# Side-chain swaps in a minibinder against ribonuclease VapC

The binder covered a mostly helical surface of ribonuclease VapC from Micrococcales, where a hydrophobic patch was bordered by loops and acidic side chains. The 64-residue minibinder met this surface with its second and third helices.

Target sequence: MIVVDAGVIIGPLDDGDAHHDAAVKLFEQERPPYLIHALTLAEVLVGPARRGREGEVWRDLQDIGVEVAELSDDESLALARVRASQGLKLPDTCVVATAEHYEVYLATFDNRLAGVAERLALLLPSHQ

Starting binder sequence: NEEEIDKEAKEILKEAYKALEEDDINKATLLLIKLLYIKRKYPNSKTAKETFEEYKKKYKEKFQ

All structures and effects on binding were computed, and experiments would be needed to confirm them. Each mutant was made from, and compared with, the best design at that point, called the parent sequence. All swaps were in the binder, and target residues are labelled as such.

## I33H/K56Q

I33, in helix 2, lay against target P12, F27 and I64, while K56, in helix 3, formed a salt bridge with target D63. The mutant scored far below the parent sequence and could not be placed reliably on the target. A polar ring in the hydrophobic patch and the loss of a charge pair were both plausible causes.

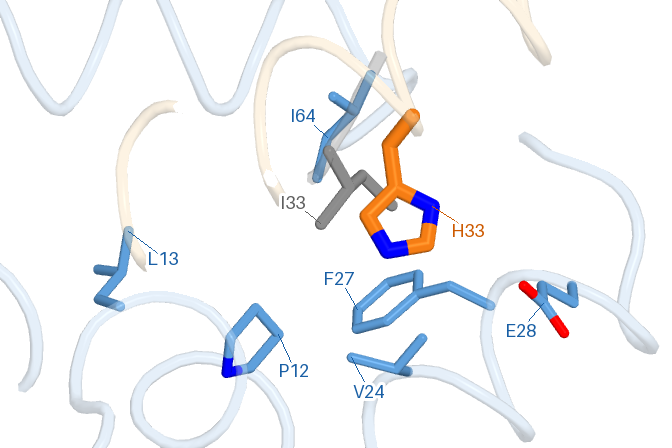
I33H, with the old side chain in gray, the new one in orange, and target residues including P12, F27 and I64 in blue. Here and below, any dashes link polar atoms that lie close in one sampled model; the text goes by what most predictions agree on, which may be fewer bonds.

## Y59N/K60G

In helix 3, Y59 grazed target P32 and D63, and K60 made a salt bridge with target D63. Predicted binding was weaker, and the binding mode became uncertain. Glycine removed the charge and may have loosened the helix, although losing the tyrosine could also have mattered.

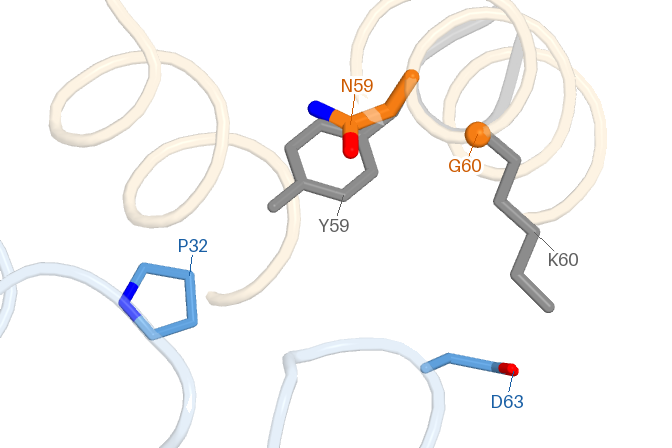
Y59N and K60G beside target P32 and D63.

## N26P/R40I

N26, early in helix 2, skimmed target residues F27 to R31, and R40, farther along, rested on target L13. This pair scored below the parent sequence. No dependable complex emerged. Proline, which lacks a backbone amide hydrogen, may have disturbed the helix, but its effect could not be separated from that of the isoleucine.

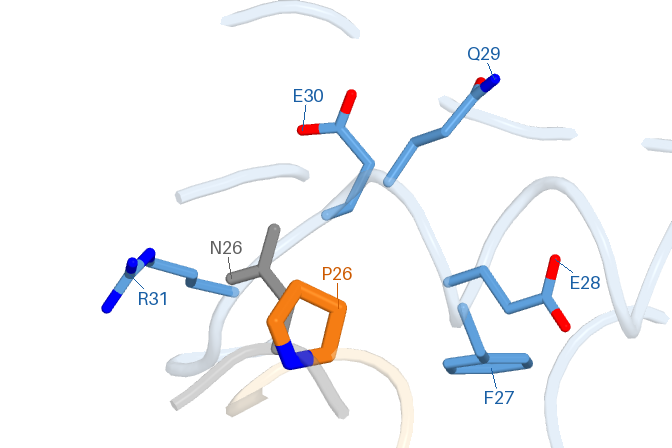
N26P alongside target residues F27 to R31.

## L32D

L32, in helix 2, made a hydrophobic contact with target I64. With aspartate there, predicted binding was much weaker. The binder had no well-defined position, probably because burying a carboxylate against a nonpolar side chain is costly, especially near acidic target D63.

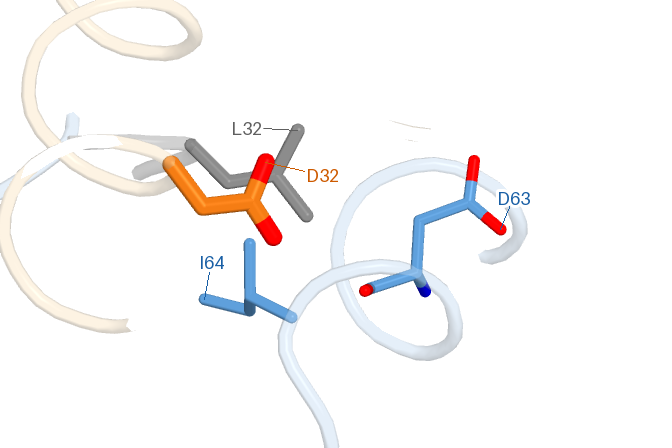
L32D next to target D63 and I64.

## F52N

F52, in helix 3, made only glancing contact with target D60. The mutant scored below the parent sequence. N52 held no lasting contact with the target. Binder I25 gained target P32 and binder K56 paired with target D60, but binder T29 and L36 lost target P32 and I64, respectively. The aromatic ring may have helped to seat the neighboring interface residues.

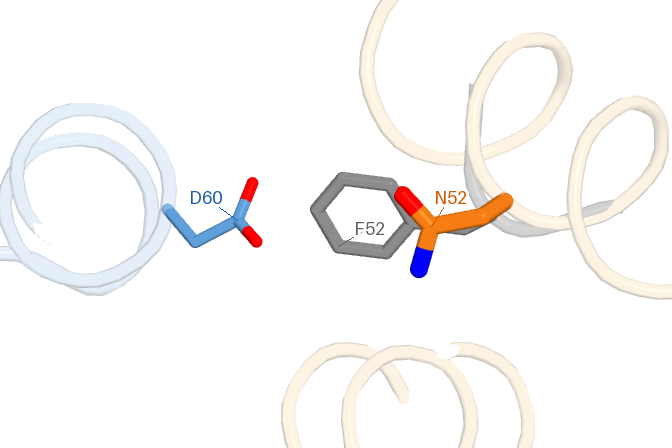
F52N near target D60.

## L30I/L36K

Both leucines lay in helix 2, L30 against target V24 and E28, and L36 against target L13, D60 and I64. Predicted binding weakened sharply, and the model settled on no clear arrangement. Lysine put a charge into a largely nonpolar contact, and β-branched isoleucine suits a helix less well than leucine, so either could have contributed.

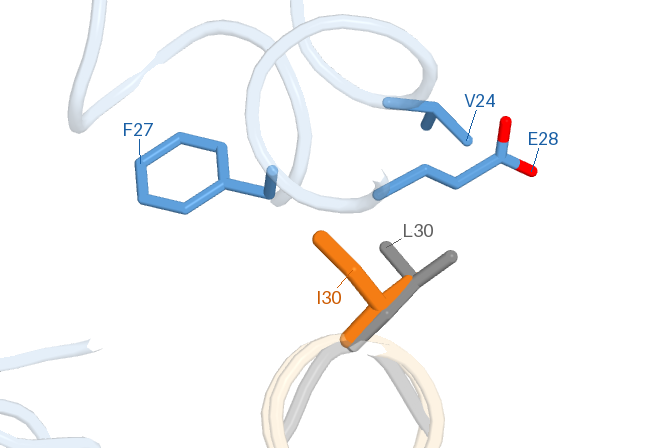
L30I, overlaid on the pose of the parent sequence, with target V24, F27 and E28.

## I25L

I25, near the start of helix 2, leaned on target R31. The mutant scored about level with the parent sequence, and the swap was not kept. L25 made no persistent target contact, which suggested that this peripheral interaction contributed little.

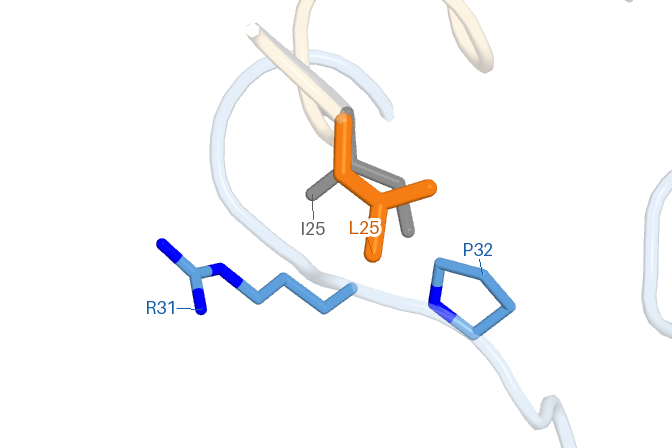
I25L beside target R31 and P32.

## I33V/K34T

I33 sat among target P12, F27 and I64, while its helix 2 neighbor K34 only brushed target V24. Together the swaps scored far below the parent sequence, leaving no trustworthy model of the complex. Valine, one carbon shorter, may have underfilled the patch, and threonine may have destabilized the helix.

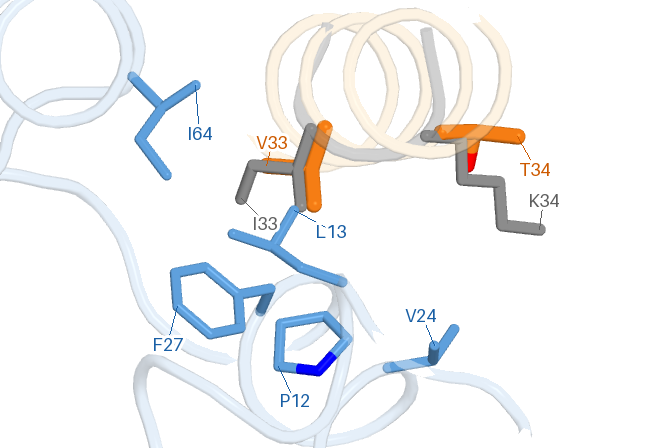
I33V and K34T with target P12, L13, V24, F27 and I64.

## L32F/F52R

L32 contacted target I64, and F52 lay just within reach of target D60. Predicted binding was far weaker for this mutant. Its placement was too uncertain for contacts to be read. Phenylalanine may have been too bulky for the leucine's space, or arginine a poor substitute for a nonpolar ring.

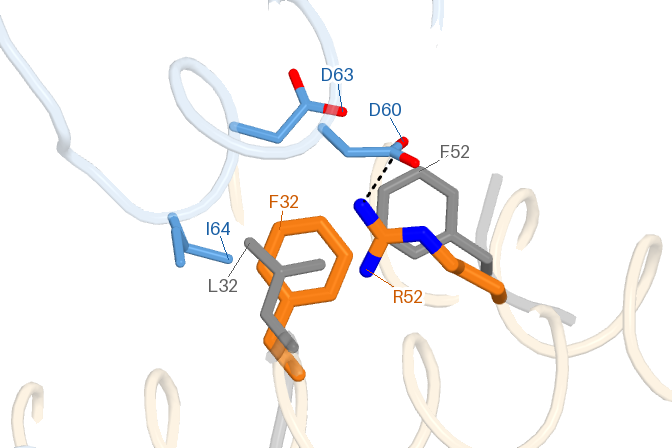
L32F and F52R near target D60, D63 and I64.

## N26Q/F52W

Both original residues made marginal contacts, N26 with target F27 to R31 and F52 with target D60. The mutant scored far above the parent sequence and replaced it. Q26 hydrogen-bonded to the backbone of target Q29 and lay against target Q29 and R31, while W52 covered target D63 and I64. Binder I25, L30 and Y37 also gained target P32, F27 and H20, respectively. The larger side chains probably closed gaps at the interface, although their separate shares were unknown.

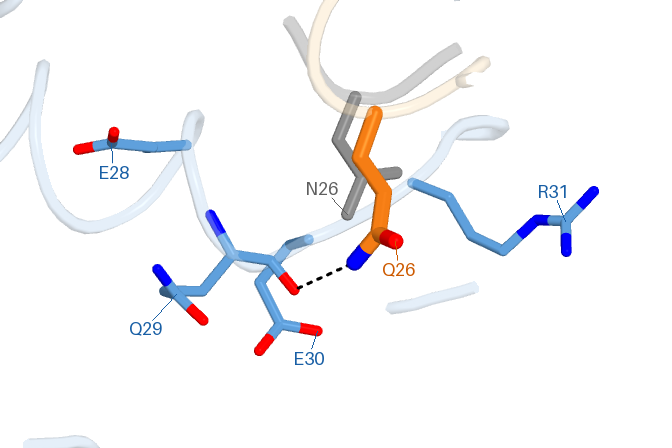
N26Q alongside target E28, Q29, E30 and R31.

## K57E

K57, in helix 3, had no regular partner on the target. Reversing its charge left predicted binding essentially unchanged, and the lysine was retained. E57 was likewise free of stable contacts, consistent with a position outside the interface.

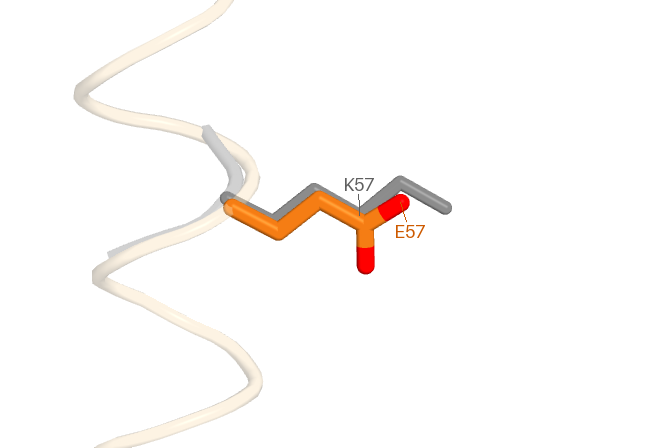
K57E, with no target residue near enough to be drawn.

## T29Q

T29, in helix 2, nestled against target P32 and Y34. The swap made predicted binding much weaker. Binder Q29 instead hydrogen-bonded to the backbone of target I64. Meanwhile, binder I25 lost target P32, binder L30 lost target F27, and binder Q26 lost its hydrogen bond to the target backbone. The longer side chain apparently displaced this end of the helix, at a cost the new bond did not repay.

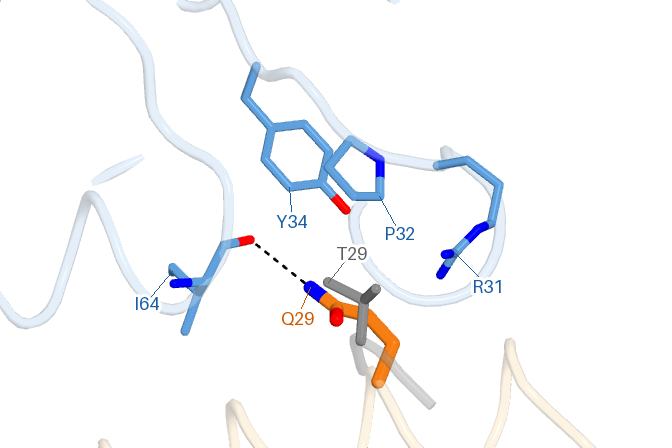
T29Q among target R31, P32, Y34 and I64.

## R40I

R40, which rested on target L13, was now changed alone. The mutant scored far below the parent sequence. I40 still touched target L13 and binder L30 gained target V24, but binder I25, T29 and I33 lost target P32, Y34 and P12, respectively. A short, branched side chain may have shifted the helix, and it offered nothing polar to the acidic surface nearby.

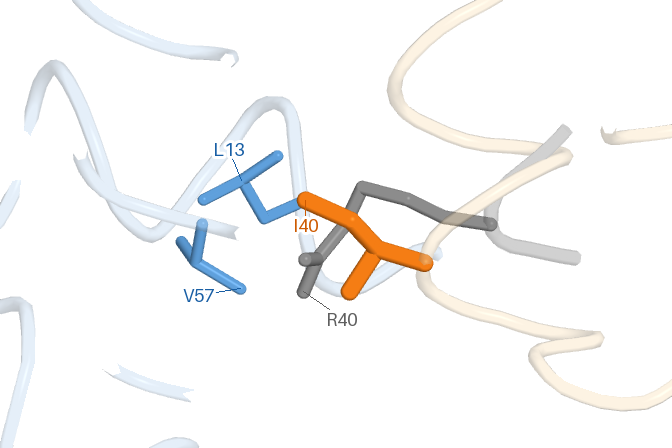
R40I beside target L13 and V57.

## R40Y

The same arginine, lying on target L13, was changed to tyrosine. Predicted binding was stronger, and this mutant became the parent sequence. Y40 contacted target L13 and D60 and hydrogen-bonded to the latter, although binder Q26 lost its bond to the backbone of target Q29. Tyrosine seemed to suit this boundary, offering a ring to the leucine and a hydroxyl to the carboxylate.

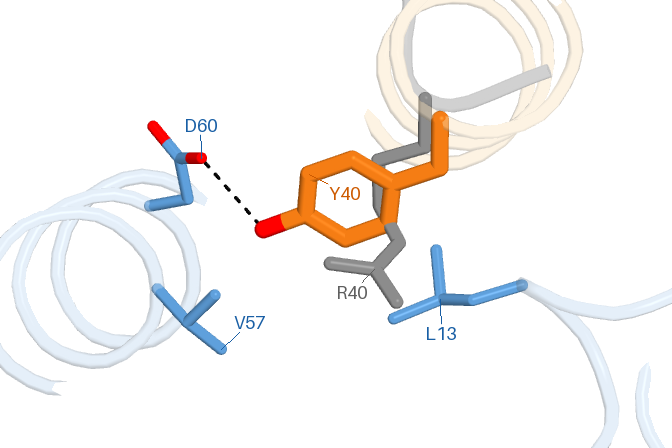
R40Y with target L13, V57 and D60.

## Q26N/Y40R

Q26 now touched target E28 and Q29, bonding to the backbone of the former, and Y40 spanned target L13 and D60. With both starting residues restored, the mutant scored below the parent sequence. N26 hydrogen-bonded to target R31, and R40 kept only target L13. Undoing the tyrosine swap could have explained the decline by itself, so the value of glutamine remained unresolved.

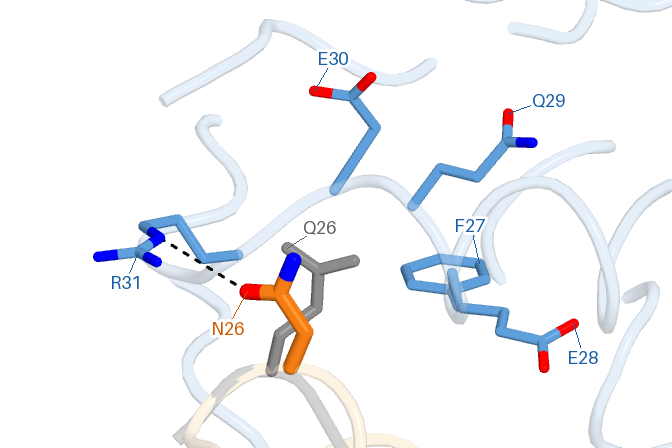
Q26N alongside target residues F27 to R31.

## W52R

W52, in helix 3, lay across target D60, D63 and I64. Predicted binding became far weaker. R52 formed a salt bridge with target D60 but gave up the broad contact of the ring. Binder L36 lost target I64, which binder T29 gained, and binder Q26 traded packing against target E28 for target R31. As with F52N, aromatic bulk appeared more useful here than polarity, even with a complementary charge.

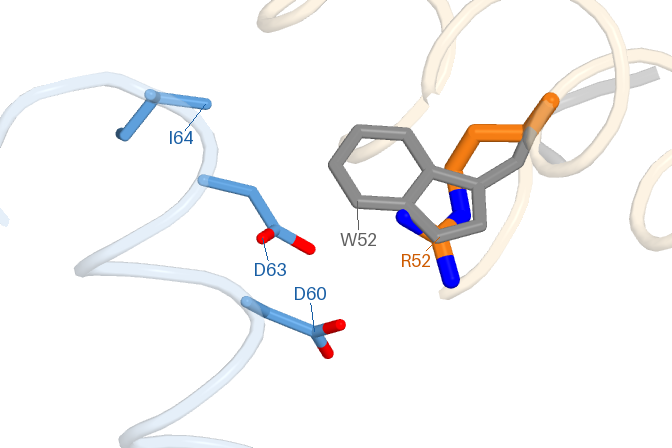
W52R next to target D60, D63 and I64.

## K41N

K41, late in helix 2, formed a salt bridge with D15 in a target loop. This mutant scored far below the parent sequence. N41 only grazed target P12 and L13. Binder Y37 also lost its packing and hydrogen bond with target D15, while binder Q26 gained target R31. Asparagine probably lacked both the charge and the reach to hold that loop.

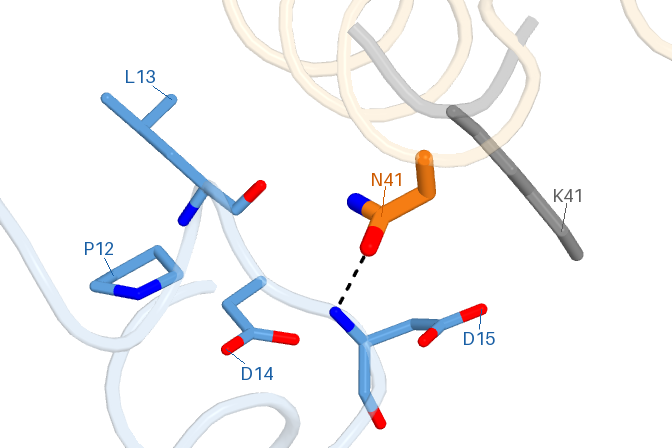
K41N beside target P12, L13, D14 and D15.

## Y37A

Y37, in helix 2, contacted target L13, D15 and H20 and hydrogen-bonded to the aspartate. The mutant scored above the parent sequence, and the swap was kept. A37 touched only target L13, and binder K41 now lay against target D15 as well as pairing with its charge. Binder Q26 regained its bond to the backbone of target Q29 and moved its packing from target E28 and Q29 to target R31. Removing the ring may have let the lysine approach the loop more closely, although the contacts did not fully explain the gain.

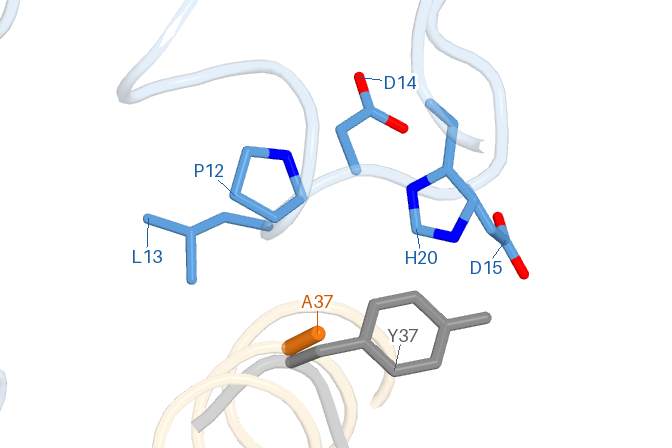
Y37A with target residues including L13, D15 and H20.

## The design carrying N26Q/Y37A/R40Y/F52W

The best design overall combined these four swaps. It scored far above the starting sequence, and its interface was predicted with confidence.

Final binder sequence: NEEEIDKEAKEILKEAYKALEEDDIQKATLLLIKLLAIKYKYPNSKTAKETWEEYKKKYKEKFQ

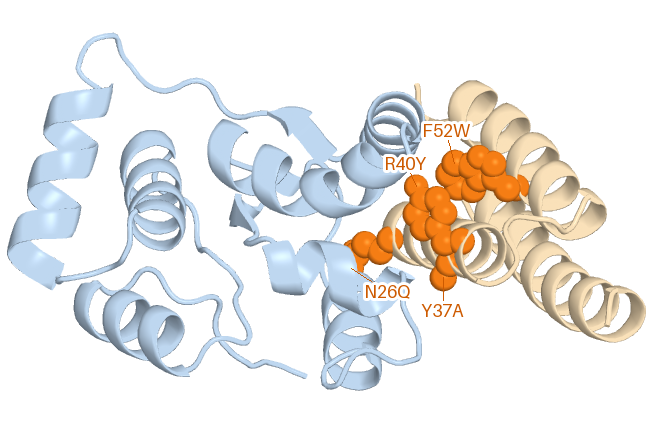
The whole final complex, with the target in pale blue, the binder in pale orange, and the side chains changed by N26Q/Y37A/R40Y/F52W as orange spheres.

The predictions favored a binder helix with an aliphatic face, formed by L30, L32, I33 and L36, over target P12, L13, F27 and I64. Beside that core, they favored a large aromatic residue at binder position 52 and, at position 40, a tyrosine able to serve both target L13 and D60. Compact residues were preferred at binder positions 29 and 37. Binder Q26 reached the target backbone, but its benefit was never isolated.

Around the rim, the favored design matched acids with lysines: binder K41 with target D15, binder K39 with target E56 and D60, and binder K56 and K60 with target D63. Of these, only K41 was tested alone, and it appeared important. Binder positions 25 and 57 each tolerated the swap tried. The predictions argued against putting charged or polar residues in the hydrophobic face, placing a short branched residue at position 40, or giving up close packing for a single new hydrogen bond or salt bridge.